The target is NACHT domain-containing protein from Gammaproteobacteria.

Target sequence: MPEFYIPRILRTQDGVEINQAELLMSEASFIIILAEPGAGKTDLLSDLAHQLNTKRYRANIFKNKVVQSTEDVLIIDGFDEVSKLEGENAIDVVLTKISAANPKSVVLSSRASEWNDSRNRGLISEYLDIPENQIATLYLQPLTYQDQQVFFDHHKKIE

Starting binder sequence: NAEELRERLGELYIILYRLNTRAFRVIREKRERRRQGDTASEAELVRIFYELIDQMRAIQAEVRAVNAALEAAQ

Here is the predicted structure of the unmutated complex.
């Protein structure tokens, strides 16, 4: 049975709205998706992975795995979980593993509260040898209560 | 009247889902043409992609209007 999903809107730091599919038309090689709690970042990254026929890695698991770069896009969900465990070292731990995987591009998600954007963008640039204009920070826009009810009602009908 | 608005919202999201699926299909085709060095086909697929995005933006505007109407009906 086909899965129902509400396509998401993200906002650039300049306030420009983009559709989630536009992420993959970007020239950026490292995309950071920041979200508030419960905004649906995991569902977004799951849909992206499905659409690209690739895996979504939980960051806390990814940091402990040897991942060969066989995909165009490496999708890592939940940097905030690593940040809570590793503190200031979280970004270094994750970037070391990303560098070893050597992907063509990265999509990484985090709660906004656990992301030091200025510092982390500098480290991404340094670890991966990419210029900062190849790093994009985007904000996942929340669904309204009514939007959430549509999603719930659709899944209820299917199940 | 609120029930009609919620029904319309669901209809709009079904349309968006179909457009989103088509947009990702175009992305996958575009990537394949790029890998093959077929720059003319790649360029046409980029044009098609942004036509789909324009359609999605029109639907998103309608979603915002329906949501605003639902909020006012409280």

Every structure and every binding verdict here comes out of computation; none has been measured in a laboratory.

What happens when the starting design, which serves as the first working design, takes Y13L/K30F/R31H on its first helix and I53N on its second? Binding is predicted to stay about level, so the working design is unchanged. Tyr13 lies against the target's Phe4, Ile6 and Asp147 and hydrogen-bonds to Asp147. Leu13 keeps Asp147 and meets Phe151, but it has no polar group to replace that bond. Phe30 rests on the target's Met25, as Lys30 did, and His31 hydrogen-bonds to the backbone of Leu24. Asn53 hydrogen-bonds to the target's Asn19 and Glu22, where Ile53 made only packing contacts. Gains and losses may roughly cancel, though four changes made together cannot be separated.

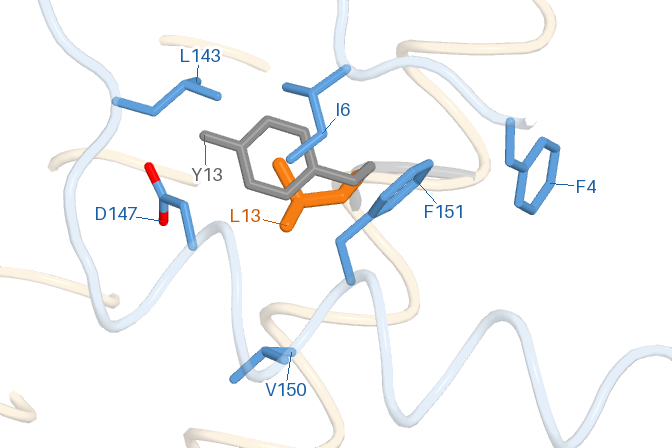
Close-up of Y13L, with the old side chain in gray, the new one in orange, and the target's Phe4, Ile6, Leu143, Asp147, Val150 and Phe151 in blue. Here and below, any dashes link polar atoms that lie close in one sampled model; some don't hold up in repeat predictions, and the text doesn't count them.

How does the working design respond to R6E/N20D/K30E on the first helix with R57M on the second? The predicted effect is negative, and the mutant is set aside. Arg57 forms a salt bridge with the target's Glu22, while Met57 only grazes Glu17 and Asn19. Glu30 makes slight contact with Met25, where Lys30 sat firmly, and Glu6 gives up Arg6's light touch on Gln146 and Val150. Asp20 stays against Pro7, and Arg31 gains a salt bridge with Asp72. Removing positive charge near the target's acidic residues is a plausible cause, but it belongs to the set as a whole.

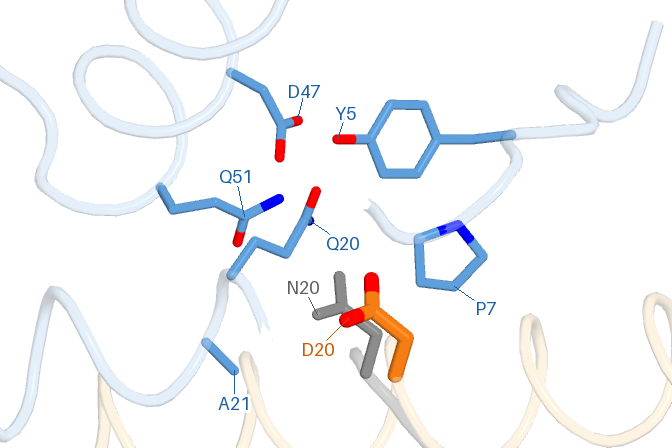
Close-up of N20D, with the target's Tyr5, Pro7, Gln20, Ala21, Asp47 and Gln51.

And if Y13R is the only change, on the first helix? This mutant is predicted to bind more weakly, and the working design stays as it is. Arg13 forms a salt bridge with the target's Asp147 and reaches Val150, yet it loses Phe4 and Ile6, which Tyr13 covers. The binder's Asn67 also drops its hydrogen bond to Asp147. With one change, the result can be assigned to it: a charged side chain probably suits the nonpolar surface of Phe4 and Ile6 less well than tyrosine's ring does, even with an acid close by.

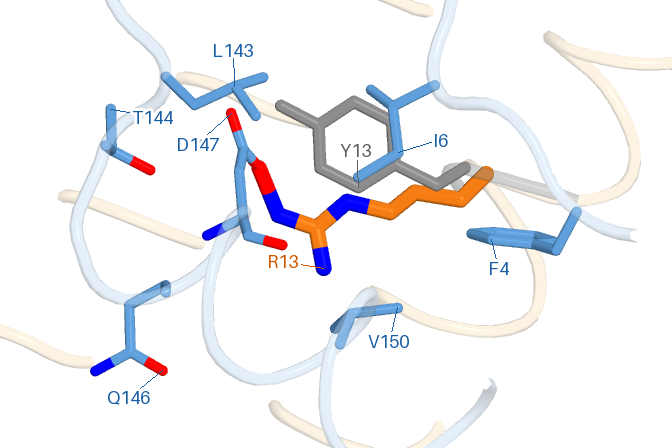
Close-up of Y13R, with the target's Phe4, Ile6, Leu143, Thr144, Gln146, Asp147 and Val150.

What do A23V/F24Y on the first helix and F49H/R57M on the second do together? They are predicted to impair binding, so none is kept. Phe24 sits among the target's Ala21, Leu24, Leu48 and Gln51. Tyr24 loses Leu24, gains Leu52 and hydrogen-bonds to the backbone of Gln20. His49 hydrogen-bonds to the backbone of Ala21 and still meets Met25, but Phe49's packing against Ala21 and Glu22 is gone. Val23 gains Ala21, while Met57 again lacks the salt bridge to Glu22. Lys30 and Val46 also come away from Met25. The more polar rings may fit this largely nonpolar pocket less well, though the arginine's loss could matter just as much.

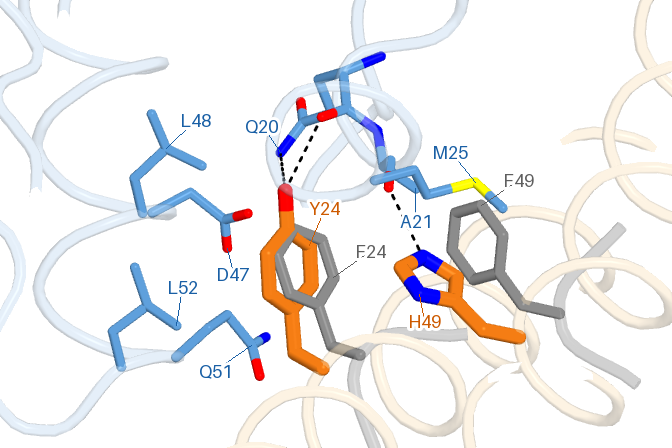
Close-up of F24Y and F49H, with the target's Gln20, Ala21, Met25, Asp47, Leu48, Gln51 and Leu52.

Does anything shift with R31L on the first helix and V46L/Y50F/A73Q on the second? Predicted binding is essentially unchanged, and the working design stands. Arg31 brushes the target's Leu24, Leu52, Asp72 and Val73, whereas Leu31 holds no lasting contact. Leu46 touches Met25 more lightly than Val46 does, Phe50 loses Tyr50's slight contacts with Glu22 and Met25, and position 73 meets nothing in either version. Ile27 loses Ala21 and Leu24, but Phe24 and Arg28 both gain Leu52. Most of the replaced contacts are weak to begin with, which may be why so little changes.

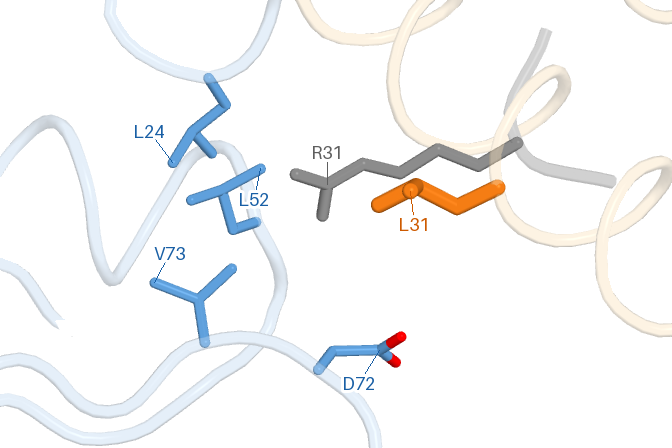
Close-up of R31L, with the target's Leu24, Leu52, Asp72 and Val73.

What follows from R6H/R28P on the first helix and I53A/R64S on the second? The predicted effect is negative, and the working design carries on without them. Arg28 hydrogen-bonds to the backbone of the target's Gln51, and Arg64 forms a salt bridge with Glu17; Pro28 and Ser64 make no lasting contact at all. Ala53 is too small to do more than graze Asn19. His6 does gain something, meeting Gln149 and hydrogen-bonding to Asp153. The loss of both arginines' polar contacts probably outweighs that, though the share of each change is unknown.

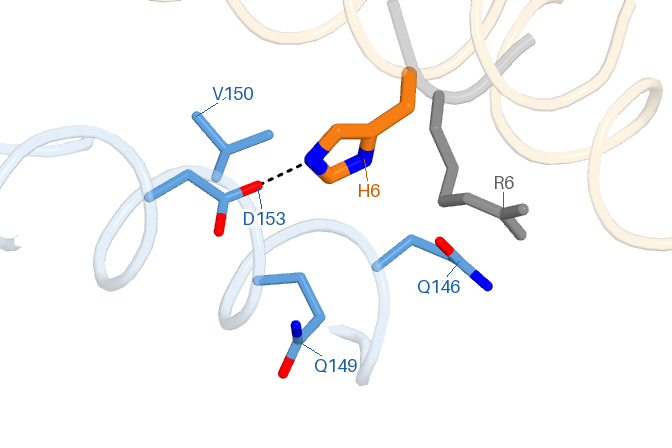
Close-up of R6H, with the target's Gln146, Gln149, Val150 and Asp153.

How does the working design fare with L16D/N20P/F24L on the first helix and R64Y on the second? This mutant is predicted to bind far more weakly, and it is dropped. The modelling finds no docked arrangement it can trust, so there are no new contacts to read. In the working design, Leu16 and Asn20 rest on the target's Pro7, Phe24 fills the pocket around Ala21, Leu24, Leu48 and Gln51, and Arg64 pairs with Glu17. Proline tends to break helices, so N20P, in the middle of one, is a reasonable suspect, but the other three changes are not cleared.

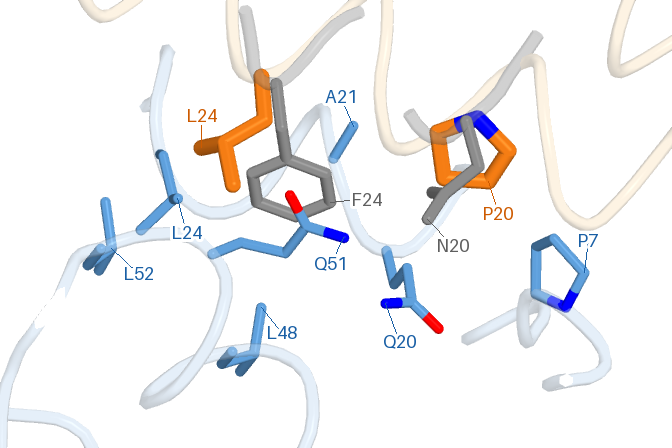
Close-up of F24L and N20P, laid onto the earlier design's pose, with the target's Pro7, Gln20, Ala21, Leu24, Leu48, Gln51 and Leu52.

What if Y17A is made alone, on the first helix? It is predicted to improve binding, and the mutant becomes the working design. Tyr17 hydrogen-bonds to the backbone of the target's Glu3 and lies against Glu3 and Tyr5, while Ala17 merely skims Tyr5 and Pro7. On contacts alone the change looks like a loss, so they do not explain the gain.

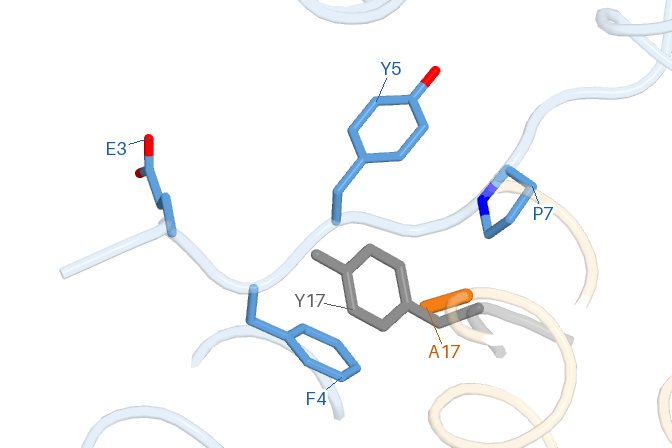
Close-up of Y17A, with the target's Glu3, Phe4, Tyr5 and Pro7.

With Ala17 now in place, what does I14Q do on the same helix? Predicted binding holds steady, and Ile14 stays. Ile14 rests on the target's Phe4, and Gln14 only brushes it. Swapping a nonpolar side chain for a polar one thins this contact without visible cost, which suggests that it contributes little.

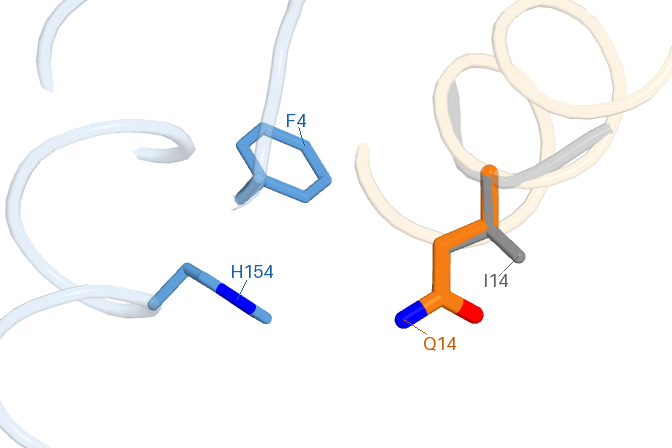
Close-up of I14Q, with the target's Phe4 and His154.

How do L16R/A23M/R28K on the first helix and F49L on the second act as a set? The mutant is predicted to bind more weakly, so the working design is kept. Several new contacts look useful: Arg16 stays on the target's Pro7 and adds a salt bridge with Asp147, Met23 lies against Ala21, and Lys28 keeps the hydrogen bond to the backbone of Gln51 while also covering Leu52. Against that, Leu49 holds Met25 but loses Ala21 and Glu22, Leu9 leaves Gln146, Phe24 leaves Leu24, and Lys30 leaves Met25. The balance is mixed, and the contacts do not settle which change is to blame.

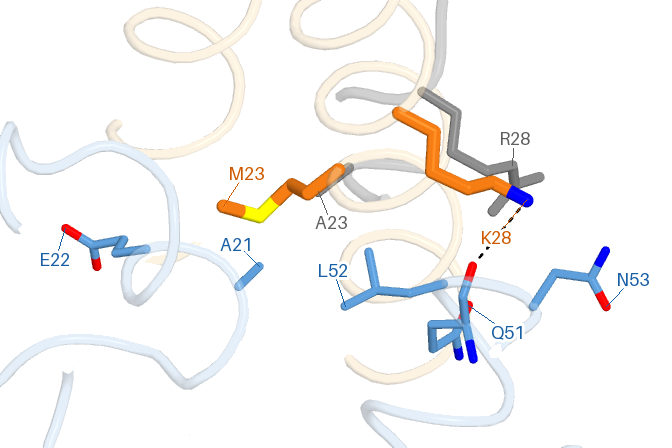
Close-up of R28K and A23M, with the target's Ala21, Glu22, Gln51, Leu52 and Asn53.

Does T21N, a single change on the first helix, matter? Predicted binding is about the same, and Thr21 remains. Thr21 lightly touches the target's Gln51, and Asn21 hydrogen-bonds to it. One extra bond between uncharged polar groups seems to add too little to register.

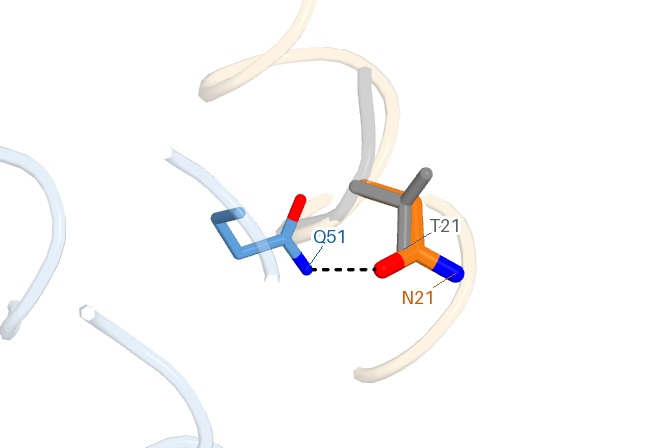
Close-up of T21N, with the target's Gln51.

What about G10M/A17F/R35Y on the first helix together with V63Y on the second? The predicted effect is negative, and all four are discarded. Met10 gains the target's Val150 and Asp153, Phe17 covers Phe4 and Tyr5, and Tyr63 hydrogen-bonds to Asp147. Yet Tyr35 cannot keep Arg35's salt bridge with Asp72. Elsewhere, Asn20 loses its hydrogen bond to Asp47, Asn67 loses the one to Asp147, and Gln60 lets go of Ile9. The lost polar contacts with acidic residues may outweigh the added bulk, but no single change can be singled out.

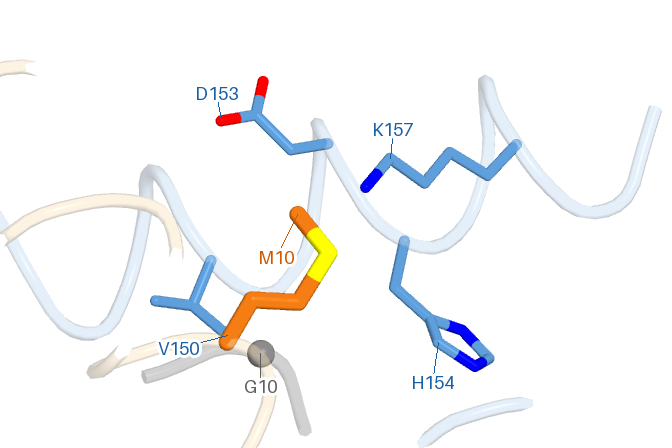
Close-up of G10M, with the target's Val150, Asp153, His154 and Lys157.

How does Q60F do by itself, on the second helix? It leaves predicted binding level, and the working design keeps Gln60. Gln60 lies against the target's Ile9, and Phe60 covers both Ile9 and Pro7. A nonpolar ring suits these nonpolar neighbors, but on its own the extra contact appears too small to count.

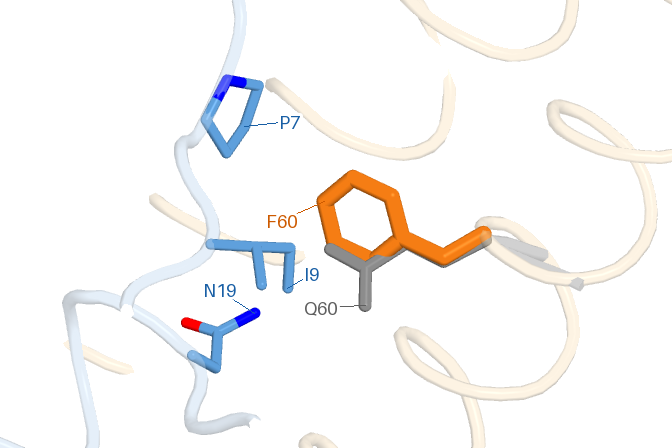
Close-up of Q60F, with the target's Pro7, Ile9 and Asn19.

And F49M alone, also on the second helix? Again no real difference is predicted, and Phe49 stays. Met49 keeps the target's Met25 but loses Ala21 and Glu22. Ile27 also comes off Ala21 and Met25, while Met56 gains Ala21 and Ala17 gains Pro7. Methionine is still large and nonpolar, which may be enough for this site.

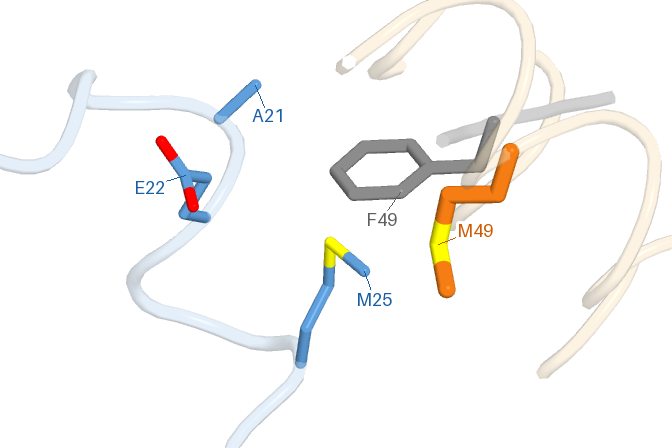
Close-up of F49M, with the target's Ala21, Glu22 and Met25.

What does E7I change, near the start of the first helix? Predicted binding does not move, and Glu7 is retained. Neither Glu7 nor Ile7 makes a lasting contact with the target, so a flat result is no surprise.

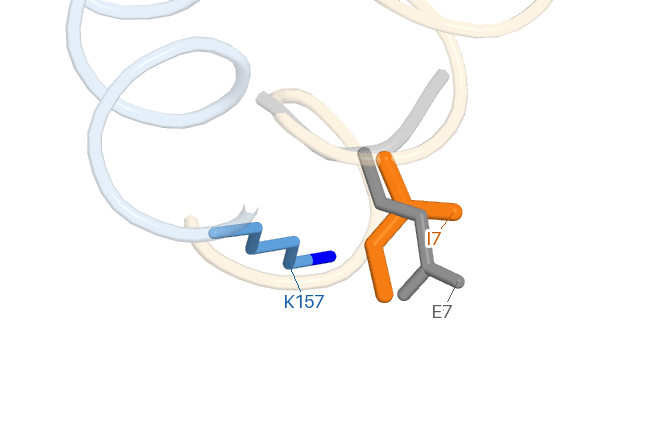
Close-up of E7I, with the target's Lys157.

Where do E3P/Y13L on the first helix and M56E/Q60M on the second lead? They are predicted to impair binding, and the working design is unchanged. Leu13 still covers the target's Phe4, Ile6 and Asp147 and adds Val150, but the hydrogen bond to Asp147 is gone. Glu56 hydrogen-bonds to Asn19, against which Met56 had packed. Met60 stays on Ile9, and binder position 3 touches nothing before or after. The missing Tyr13 bond may contribute, but the earlier set containing Y13L came out level, so the cause stays open.

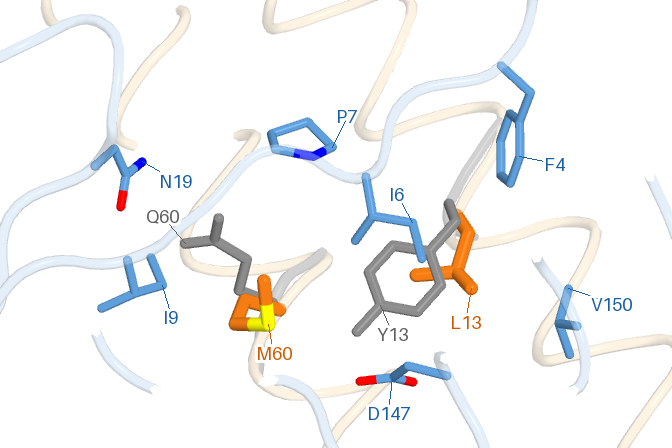
Close-up of Y13L and Q60M, with the target's Phe4, Ile6, Pro7, Ile9, Asn19, Asp147 and Val150.

What do L16A/A17Y/N20H on the first helix and Q60F on the second do in combination? This mutant is predicted to bind more tightly, and it becomes the working design. Ala16 still meets the target's Pro7 despite its smaller size. The returning Tyr17 lies against Glu3, Phe4 and Tyr5, this time without the hydrogen bond to the backbone of Glu3. His20 keeps Asn20's hydrogen bond to Asp47 and its contact with Pro7, and adds Tyr5 and Gln20. Phe60 spans Pro7 and Ile9. Phe24 and Ile27 both lose Leu24. The added aromatic surface around Pro7 and Tyr5 is a likely reason, but credit belongs to the four together; Q60F alone made no difference.

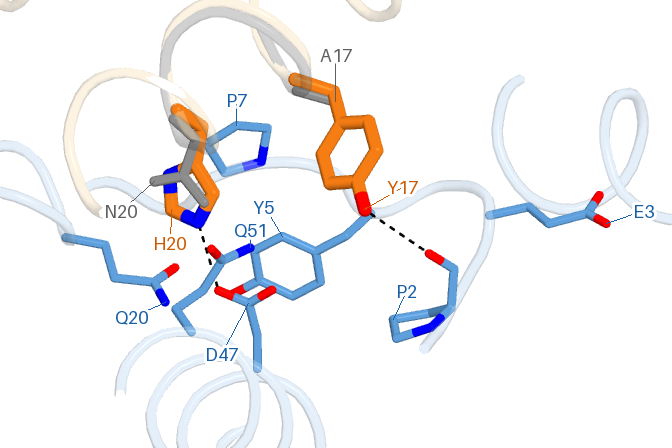
Close-up of N20H and A17Y, with the target's Pro2, Glu3, Tyr5, Pro7, Gln20, Asp47 and Gln51.

That mutant is the best design overall, and it differs from the start by L16A/N20H/Q60F.

Final binder sequence: NAEELRERLGELYIIAYRLHTRAFRVIREKRERRRQGDTASEAELVRIFYELIDQMRAIFAEVRAVNAALEAAQ

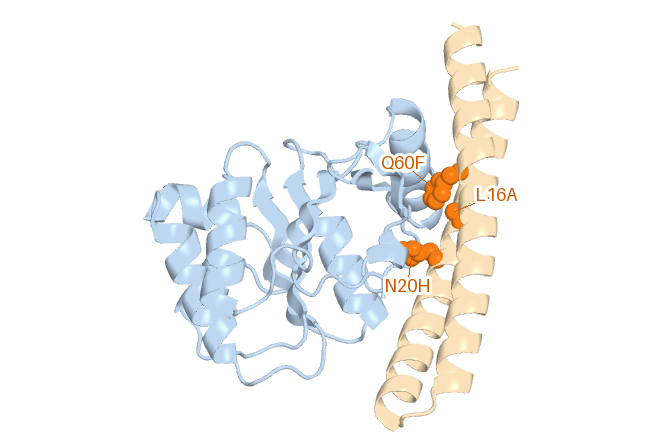
The whole final complex, with the target in pale blue, the binder in pale orange, and the side chains that differ from the start as orange spheres.

So what does this target want from a binder? The predictions favor tyrosine at position 13, where the ring covers the target's Phe4 and Ile6 and the side chain hydrogen-bonds to Asp147. Arginine there is the clearest thing to avoid, since it was tested alone; leucine gives mixed results in sets. Around Pro7 and Tyr5, the favored combination is a small Ala16 with aromatic Tyr17, His20 and Phe60. These positions seem to depend on one another: Ala17 beats Tyr17 in the starting design, yet Tyr17 belongs to the best one.

The pocket formed by Ala21, Leu24, Met25, Leu48, Gln51 and Leu52 takes large nonpolar side chains, with Phe24 and Phe49 in the final design. Methionine is tolerated at 49, while the sets that put tyrosine or leucine at 24, or histidine or leucine at 49, all did worse.

At the acidic rim, positive charge looks worth keeping: Arg57 faces Glu22, Arg35 faces Asp72, and Arg28 reaches the backbone of Gln51. Every set that removed Arg57 or Arg35, or replaced Arg28, was predicted to weaken binding, though always alongside other changes. Position 31 is more forgiving. Proline in the middle of the first helix is best avoided, as both sets containing it fared worse, one of them badly. Contact counts alone are a poor guide, because Y17A improved the prediction while giving contacts up.